Engineer: The target is a RidA family protein from Eubacteriales, or possibly one domain of it: MKHTYYKSTTSSSPLSAAVKAGETLYLSGQLGISPETGKIVSHDAGEQTVQVLKNMEDVLTQAGYSFEDVVKTMIFVADRGDMPAVNNAYSSVWGEDKPARSAVQVVFPNPAVKVEIEAIAVKQTAD

The starting binder is a nanobody: DVQLQASGGGSVQAGGSLRLSCVASQNILDFISMGWYRQVPGSQRERVALIGPRHTSYAGSVEGRFTISRDNAKNSIYLQMNNLKPEDSAVYYCRAILLGNYWGQGTQVTVSS

Folding the sequences together gives this model.
Amino acid sequence: MKHTYYKSTTSSSPLSAAVKAGETLYLSGQLGISPETGKIVSHDAGEQTVQVLKNMEDVLTQAGYSFEDVVKTMIFVADRGDMPAVNNAYSSVWGEDKPARSAVQVVFPNPAVKVEIEAIAVKQTAD
Amino acid sequence: DVQLQASGGGSVQAGGSLRLSCVASQNILDFISMGWYRQVPGSQRERVALIGPRHTSYAGSVEGRFTISRDNAKNSIYLQMNNLKPEDSAVYYCRAILLGNYWGQGTQVTVSS
Repeated sequence: MKHTYYKSTTSSSPLSAAVKAGETLYLSGQLGISPETGKIVSHDAGEQTVQVLKNMEDVLTQAGYSFEDVVKTMIFVADRGDMPAVNNAYSSVWGEDKPARSAVQVVFPNPAVKVEIEAIAVKQTAD
Repeated sequence: DVQLQASGGGSVQAGGSLRLSCVASQNILDFISMGWYRQVPGSQRERVALIGPRHTSYAGSVEGRFTISRDNAKNSIYLQMNNLKPEDSAVYYCRAILLGNYWGQGTQVTVSS
């Protein structure tokens, strides 16, 4: 069975935006970059997180998935002090059943980046 | 804060069509996610269709029959439902996400044999 590779619209790096293998979708980390401008949307981590989530939603939707299918996330932040703002935006896309998660503080290659989120989604059996 | 007004439900015979509308109180381009969900009494709400800036997706049970669309100038999304079946009978809700999870009030769709 061949994998499906979803091309990135915001990055020229050697990556796919997502790869579907069987019922599992592996999403590359998303940054708070506007696909319209190609730029980080704000110096604010909360606002960057909203854009990260918009970019994730676009990739999920393209592949036929939604946030309800996400079972695992990894959050990278530049500053642990930003976690409350990141959590506020992040939590808005799920109801009671949130995915498994790790969150860590890192140094990003681009110093304007405050947050990056990657995810794994598994298609729920709906048929 | 965010308000969603859904409309367009009604009764129709199998094979018929209906068009649902959802008007948001703010610019829909600001939302992280928008879409339509439906619920039969005693069941959880199920995803019907999602719309993003460049892509749409559908539940397998409605793919090919339903079309989600938007009109940014009217802050609205729509669900065109064609070839309706009795199993499509449900209360339909529009949903939006932006720093909160917002639902419109439901609009009943009833499809008779």

Where does it sit?

Analyst: On a mostly helical face and its adjoining loops. With each chain numbered sequentially, CDR1 lies against the target's Val50, Leu53, Lys54 and Glu57, CDR2 around its Asp58, Thr61 and Gln62, and CDR3 by its Ala89, Ser92 and Val93. The framework reaches the target's Ser66 and Glu68. Every structure and outcome here is computed, and none is measured.

Engineer: Each step edits the parent, meaning the best design so far. What does I51Y do? Ile51, in CDR2, only grazes the target's Glu57.

Analyst: It makes a much poorer predicted binder, with no reliable pose, so the parent stays. Contacts don't explain this, though a large aromatic ring may disturb the nanobody's own packing.

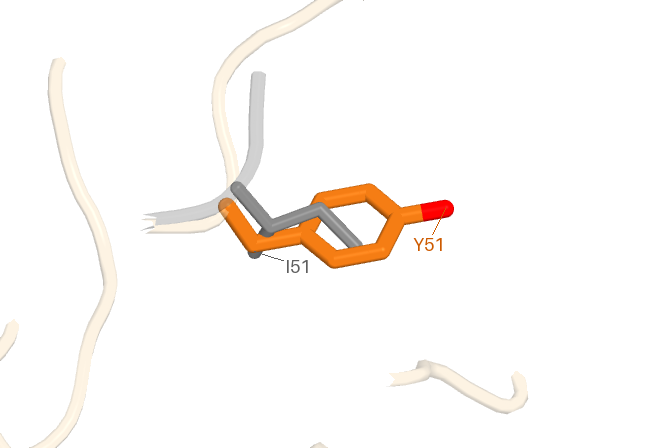
I51Y, with the old side chain gray and the new one orange; target residues, blue in these close-ups, are too distant to appear. Throughout, dashed lines are the polar contacts of just the one model drawn; the text counts only contacts that most of the models share.

Engineer: And G100A, where the CDR3 glycine just brushes the target's Ser92?

Analyst: That too is a far poorer predicted binder, and it is dropped. No dependable pose emerges. Glycine allows backbone angles that alanine resists, and the loop may need them.

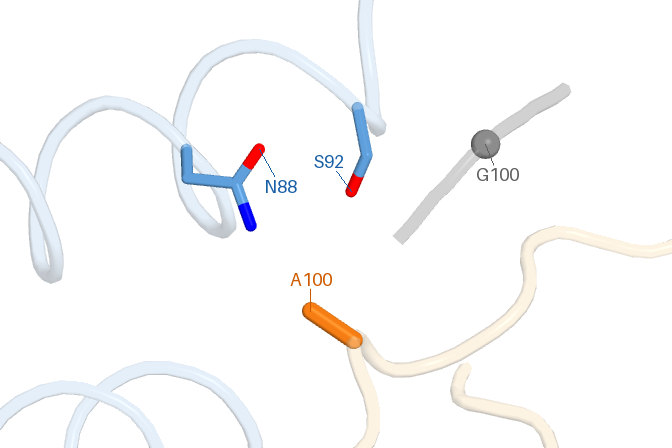
G100A, laid onto the parent's pose, near target Asn88 and Ser92.

Engineer: Ser33 in CDR1 rests against the target's Glu57. What about S33V?

Analyst: The variant is about as good a predicted binder as the parent, which remains. Valine packs on the target's Phe67 instead, apparently trading one contact for another of similar worth.

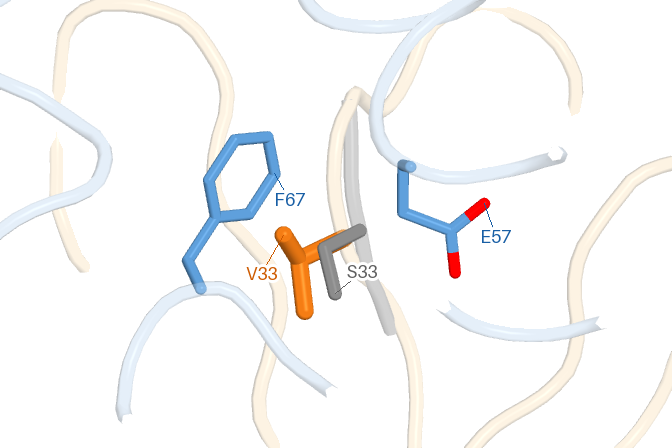
S33V with target Glu57 and Phe67.

Engineer: How does S57I fare? This CDR2 serine packs on the target's Thr61.

Analyst: It gives a better predicted binder and becomes the parent. Isoleucine keeps Thr61 and reaches the target's Gly64 and Ser66, while binder Pro53 settles against target Asp58. The extra buried surface probably outweighs the losses: binder Ser33 stops packing on target Glu57, and binder Arg47 gives up packing on Ser66 and a salt bridge to target Asp69.

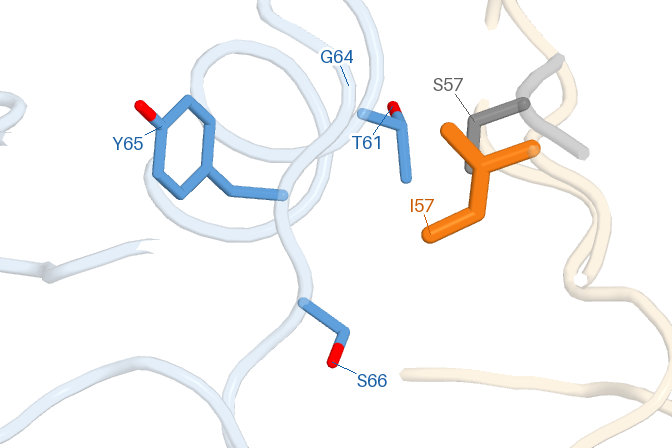
S57I with target Thr61, Gly64, Tyr65 and Ser66.

Engineer: Take H55T+L98S. His55 in CDR2 lies on the target's Thr61 and Gln62, and the backbone of Leu98 in CDR3 hydrogen-bonds to its Ser92.

Analyst: The pair yields a poorer predicted binder and is set aside. Both new residues keep those contacts, so the cause is unclear. Smaller side chains may bury less surface, but neither edit can be singled out.

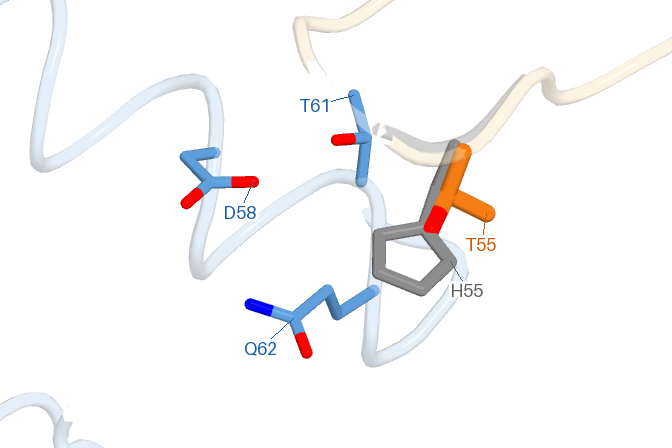
H55T with target Asp58, Thr61 and Gln62.

Engineer: What of I57L, given that Ile57 covers the target's Thr61, Gly64 and Ser66?

Analyst: It is neither a better nor a poorer predicted binder, so isoleucine stays. Leucine holds Thr61 and Gly64 but not Ser66. Binder His55 gains a hydrogen bond to target Asp58, while binder Tyr37 loses one to target Glu68. These and other shifts seem to cancel.

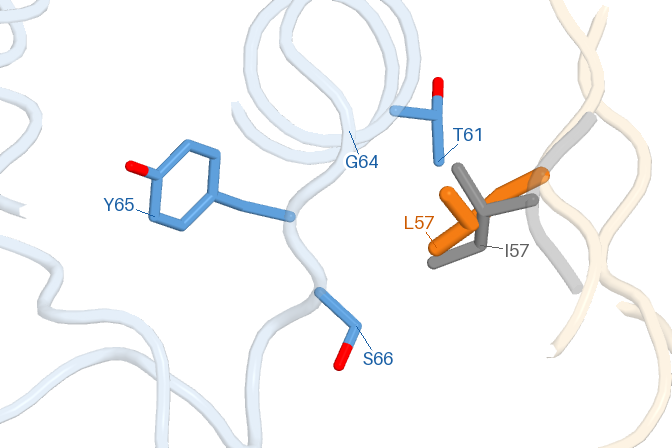
I57L with target Thr61, Gly64, Tyr65 and Ser66.

Engineer: Thr56 in CDR2 hardly meets the target's Thr61. What happens with T56S?

Analyst: We get a better predicted binder, and a new parent. The serine makes no lasting target contact, but binder Arg54 gains a hydrogen bond to target Gln62, and binder Ile32 comes off target Lys54. The benefit looks indirect, perhaps because removing the branch lets CDR2 settle differently.

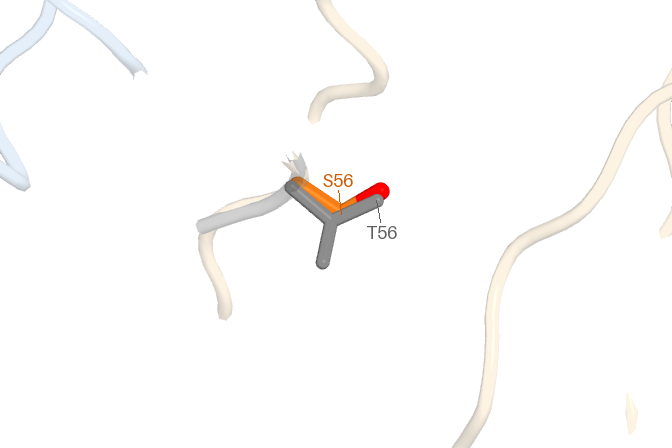
T56S, with no target residue near enough to draw.

Engineer: Now S33N+P53Y. In this parent Ser33 hydrogen-bonds to the target's Glu57, and Pro53 in CDR2 packs on its Glu57 and Asp58.

Analyst: This is a poorer predicted binder and isn't kept. Asparagine only packs on Glu57, tyrosine lies against target Pro35 instead, and binder Arg54 loses its bond to target Gln62. Removing proline may reshape the loop, but either edit could be responsible.

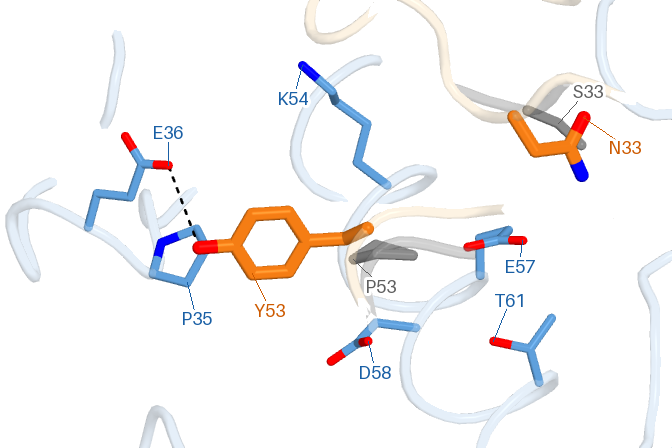
S33N+P53Y with target Pro35, Lys54, Glu57 and Asp58 among the surrounding residues.

Engineer: What does I57L do alongside Ser56? Ile57 still sits on the target's Thr61, Gly64 and Ser66.

Analyst: Here the result is a poorer predicted binder, so the parent holds. Leucine touches the same residues, and binder His55 again bonds to target Asp58. However, binder Pro53 leaves target Glu57, and the Arg54 bond to target Gln62 goes. Leucine may cost more now because it disturbs an arrangement that came with Ser56.

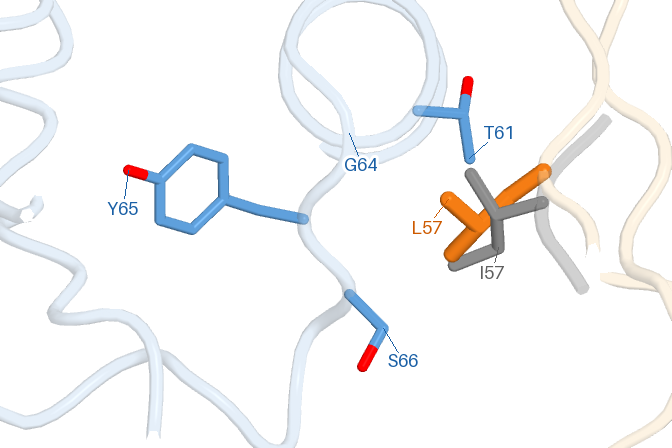
I57L in the Ser56 background, with target Thr61, Gly64, Tyr65 and Ser66.

Engineer: Leu99 in CDR3 packs on the target's Ala89. How about L99G?

Analyst: The glycine version is a poorer predicted binder and is discarded. It only skims target Ser92, and the backbone bond from binder Leu98 to that serine disappears. Glycine likely both removes hydrophobic packing and loosens the loop.

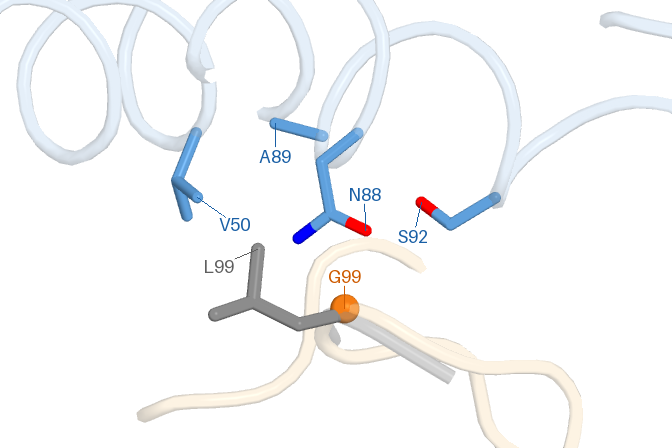
L99G with target Val50, Asn88, Ala89 and Ser92.

Engineer: Consider F31D+H55K. Phe31 in CDR1 grazes the target's Lys54, and His55 packs on its Thr61 and Gln62.

Analyst: Together they make a much poorer predicted binder, and neither is kept. Without a trustworthy pose, there are no new contacts to read. Aspartate might remove aromatic support from CDR1, or lysine might fit badly where the ring lay.

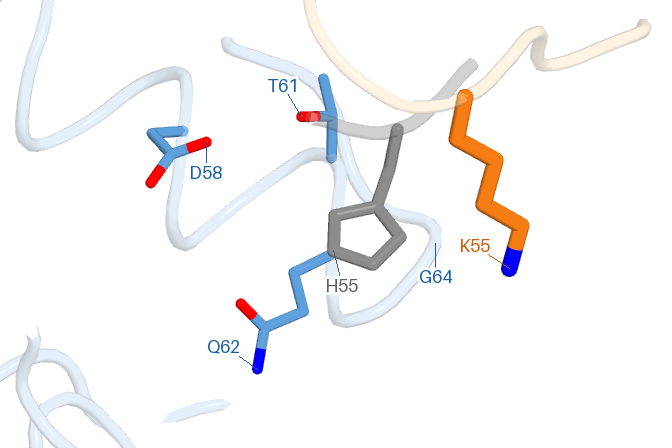
H55K with target Asp58, Thr61, Gln62 and Gly64.

Engineer: And D30I+L50F? The backbone of Asp30 in CDR1 hydrogen-bonds to the target's Lys54, while Leu50 in CDR2 lightly touches its Glu57 and Ser66.

Analyst: The parent stays, as this is a far poorer predicted binder. Isoleucine loses the bond and scarcely reaches Lys54. Phenylalanine packs on target Thr61 and Ser66, but binder Pro53 leaves Glu57. The lost bond, crowding by the ring, or both could explain it.

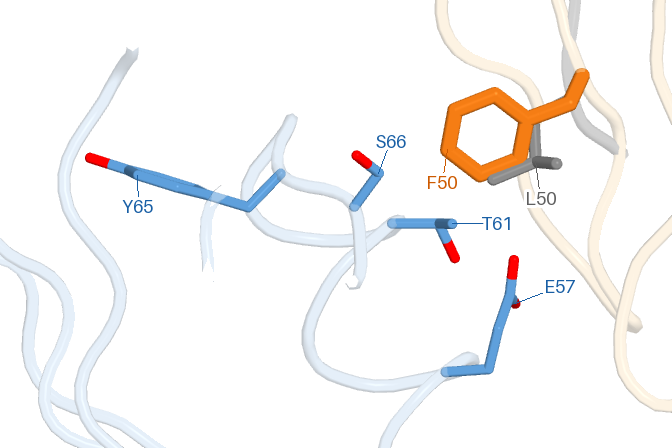
L50F with target Glu57, Thr61, Tyr65 and Ser66.

Engineer: Ser56 has no regular partner on the target. Does S56A matter?

Analyst: It is an equally good predicted binder, and serine is retained. Alanine makes no steady contact either. Since both do well where threonine did less well, small size probably matters more than the hydroxyl.

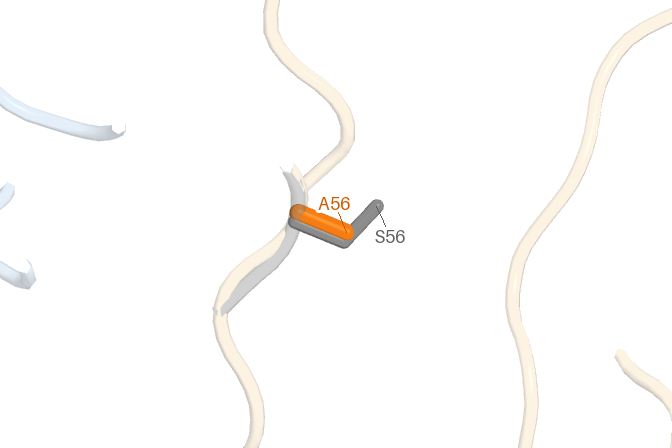
S56A, with no target residue in drawing range.

Engineer: What about D30W, at the aspartate whose backbone bonds to the target's Lys54?

Analyst: Tryptophan makes it a poorer predicted binder and isn't adopted. The bond is lost, and the new residue merely brushes target Val50 and Lys54. Isoleucine lost that bond too, so aspartate may help position the backbone, with its negative charge suiting the nearby lysine.

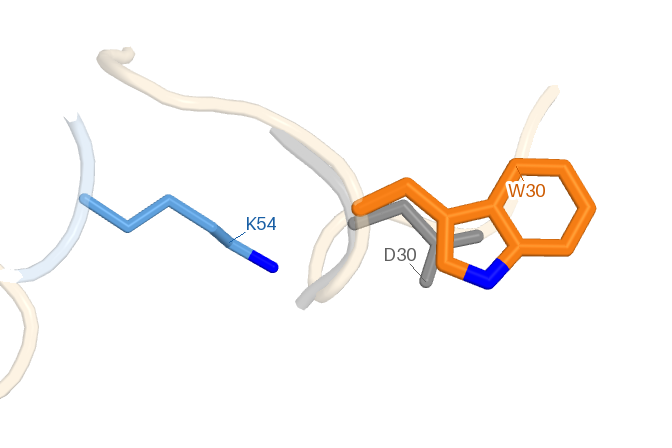
D30W with target Lys54.

Engineer: Then P53S+I57L. Pro53 packs on the target's Glu57 and Asp58, and Ile57 on its Thr61, Gly64 and Ser66.

Analyst: A poorer predicted binder results, leaving the parent in place. Serine hardly touches either acid. Leucine adds target Tyr65, but the Arg54 bond to target Gln62 is lost again. I57L alone already set this parent back, so the serine's share is uncertain.

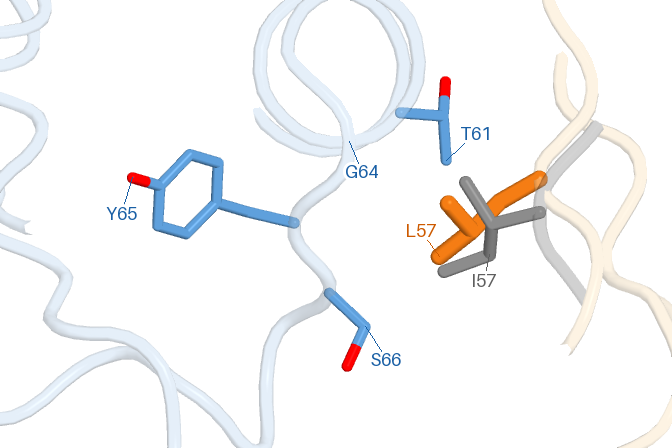
I57L, made together with P53S, beside target Thr61, Gly64, Tyr65 and Ser66.

Engineer: How does L29A+N101Q turn out? Leu29 in CDR1 bonds through its backbone to the target's Lys54, and Asn101 in CDR3 has no steady contact.

Analyst: It is a better predicted binder, and both edits pass into the new parent. Alanine preserves the backbone bond. Glutamine, one carbon longer than asparagine, hydrogen-bonds to the backbone of target Ser92 and Trp94. That reach is a plausible reason, although the edits aren't tested separately.

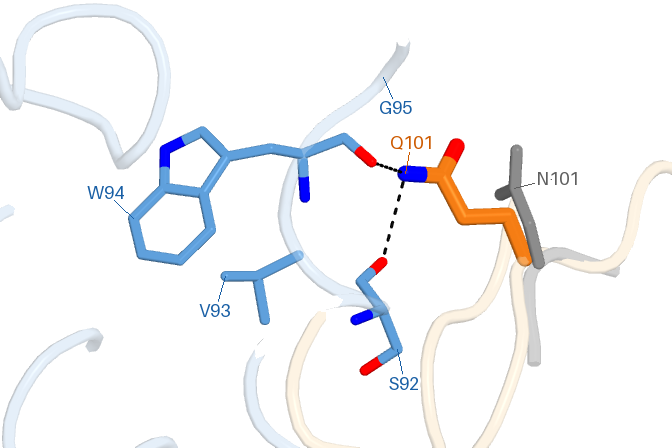
N101Q with target Ser92, Val93, Trp94 and Gly95.

Engineer: Ile32 in CDR1 packs on the target's Val50, Leu53 and Val93. What does I32H do?

Analyst: It produces a much poorer predicted binder, so isoleucine remains. Histidine keeps Val50 and Leu53 but exchanges Val93 for target Lys54. Binder Ala29 and Asp30 lose their backbone bonds to that lysine, and Arg54 its bond to target Gln62, despite new binder contacts with target Glu68. A flat, polar ring probably suits this hydrophobic patch badly and displaces CDR1.

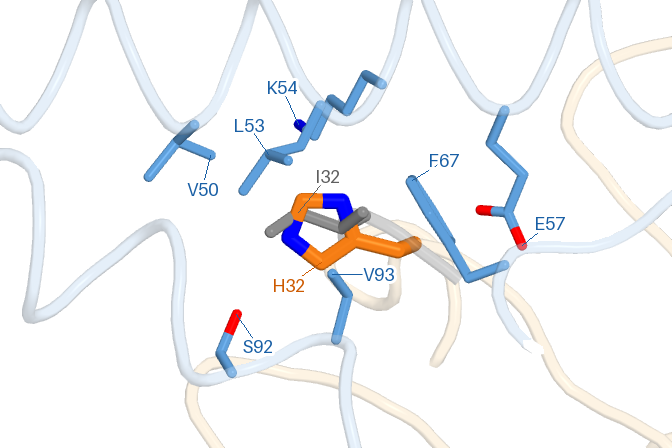
I32H with target Val50, Leu53, Lys54 and Val93 among its neighbors.

Engineer: And L98V? Leu98 now packs on the target's Val50 as well as bonding to its Ser92 through the backbone.

Analyst: This one is a far poorer predicted binder and is also dropped. Valine misses Val50 and only grazes Ser92, and binder Gln101 loses its own bond to Ser92. Binder Arg47 also ends up near the like-charged target Lys123. A shorter side chain that branches near the backbone may fail to seat CDR3.

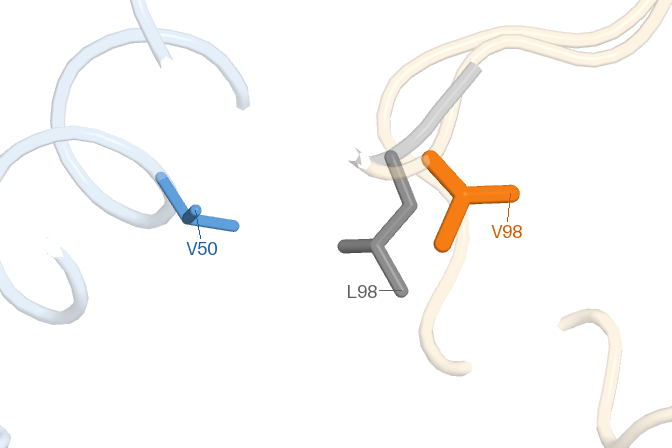
L98V with target Val50.

Engineer: Gln101 hydrogen-bonds to the backbone of the target's Ser92 and Trp94. What comes of Q101R?

Analyst: It is a comparable predicted binder, and glutamine stays. Arginine bonds to the backbone of target Ser92 and Val93 and packs on Ser92 and Trp94. Either long hydrogen-bond donor seems able to serve this stretch.

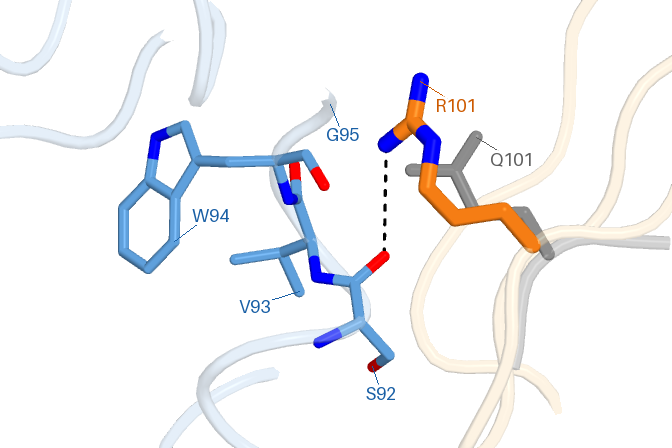
Q101R with target Ser92, Val93, Trp94 and Gly95.

Engineer: Which design comes out best overall?

Analyst: The one carrying L29A+T56S+S57I+N101Q, a much better predicted binder than the start, with a confidently modelled interface: DVQLQASGGGSVQAGGSLRLSCVASQNIADFISMGWYRQVPGSQRERVALIGPRHSIYAGSVEGRFTISRDNAKNSIYLQMNNLKPEDSAVYYCRAILLGQYWGQGTQVTVSS

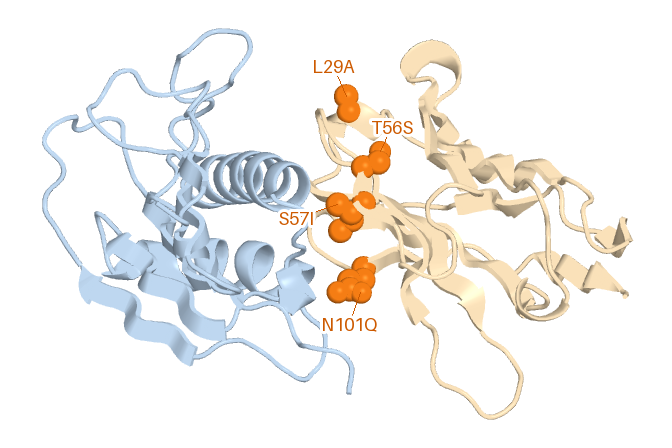
The final complex, with the target pale blue, the binder pale orange and side chains that differ from the start as orange spheres.

Engineer: So what does this target want from a binder?

Analyst: The predictions favor aliphatic side chains on its hydrophobic surface: binder Ile32 against target Val50, Leu53 and Val93, Leu98 against Val50, and Leu99 against Ala89. Binder Ile57 suits the surface around target Thr61, Gly64 and Ser66, where leucine at best matches it.

Polar contacts surround that packing. The backbones of binder Ala29 and Asp30 hold target Lys54, and binder Arg54 pairs with target Asp58 and Gln62. Binder Arg47 meets target Ser66 and Glu68 in the final model, though it is never edited. Binder position 101 takes a long donor, glutamine or arginine, for the target backbone around Ser92, and position 56 does best with a small residue.

The predictions weigh against histidine at binder position 32, shorter side chains at 98 or 99, tryptophan at 30, tyrosine at 51 and alanine at 100. Keeping binder Pro53 and His55 also looks prudent, although they are replaced only in paired edits.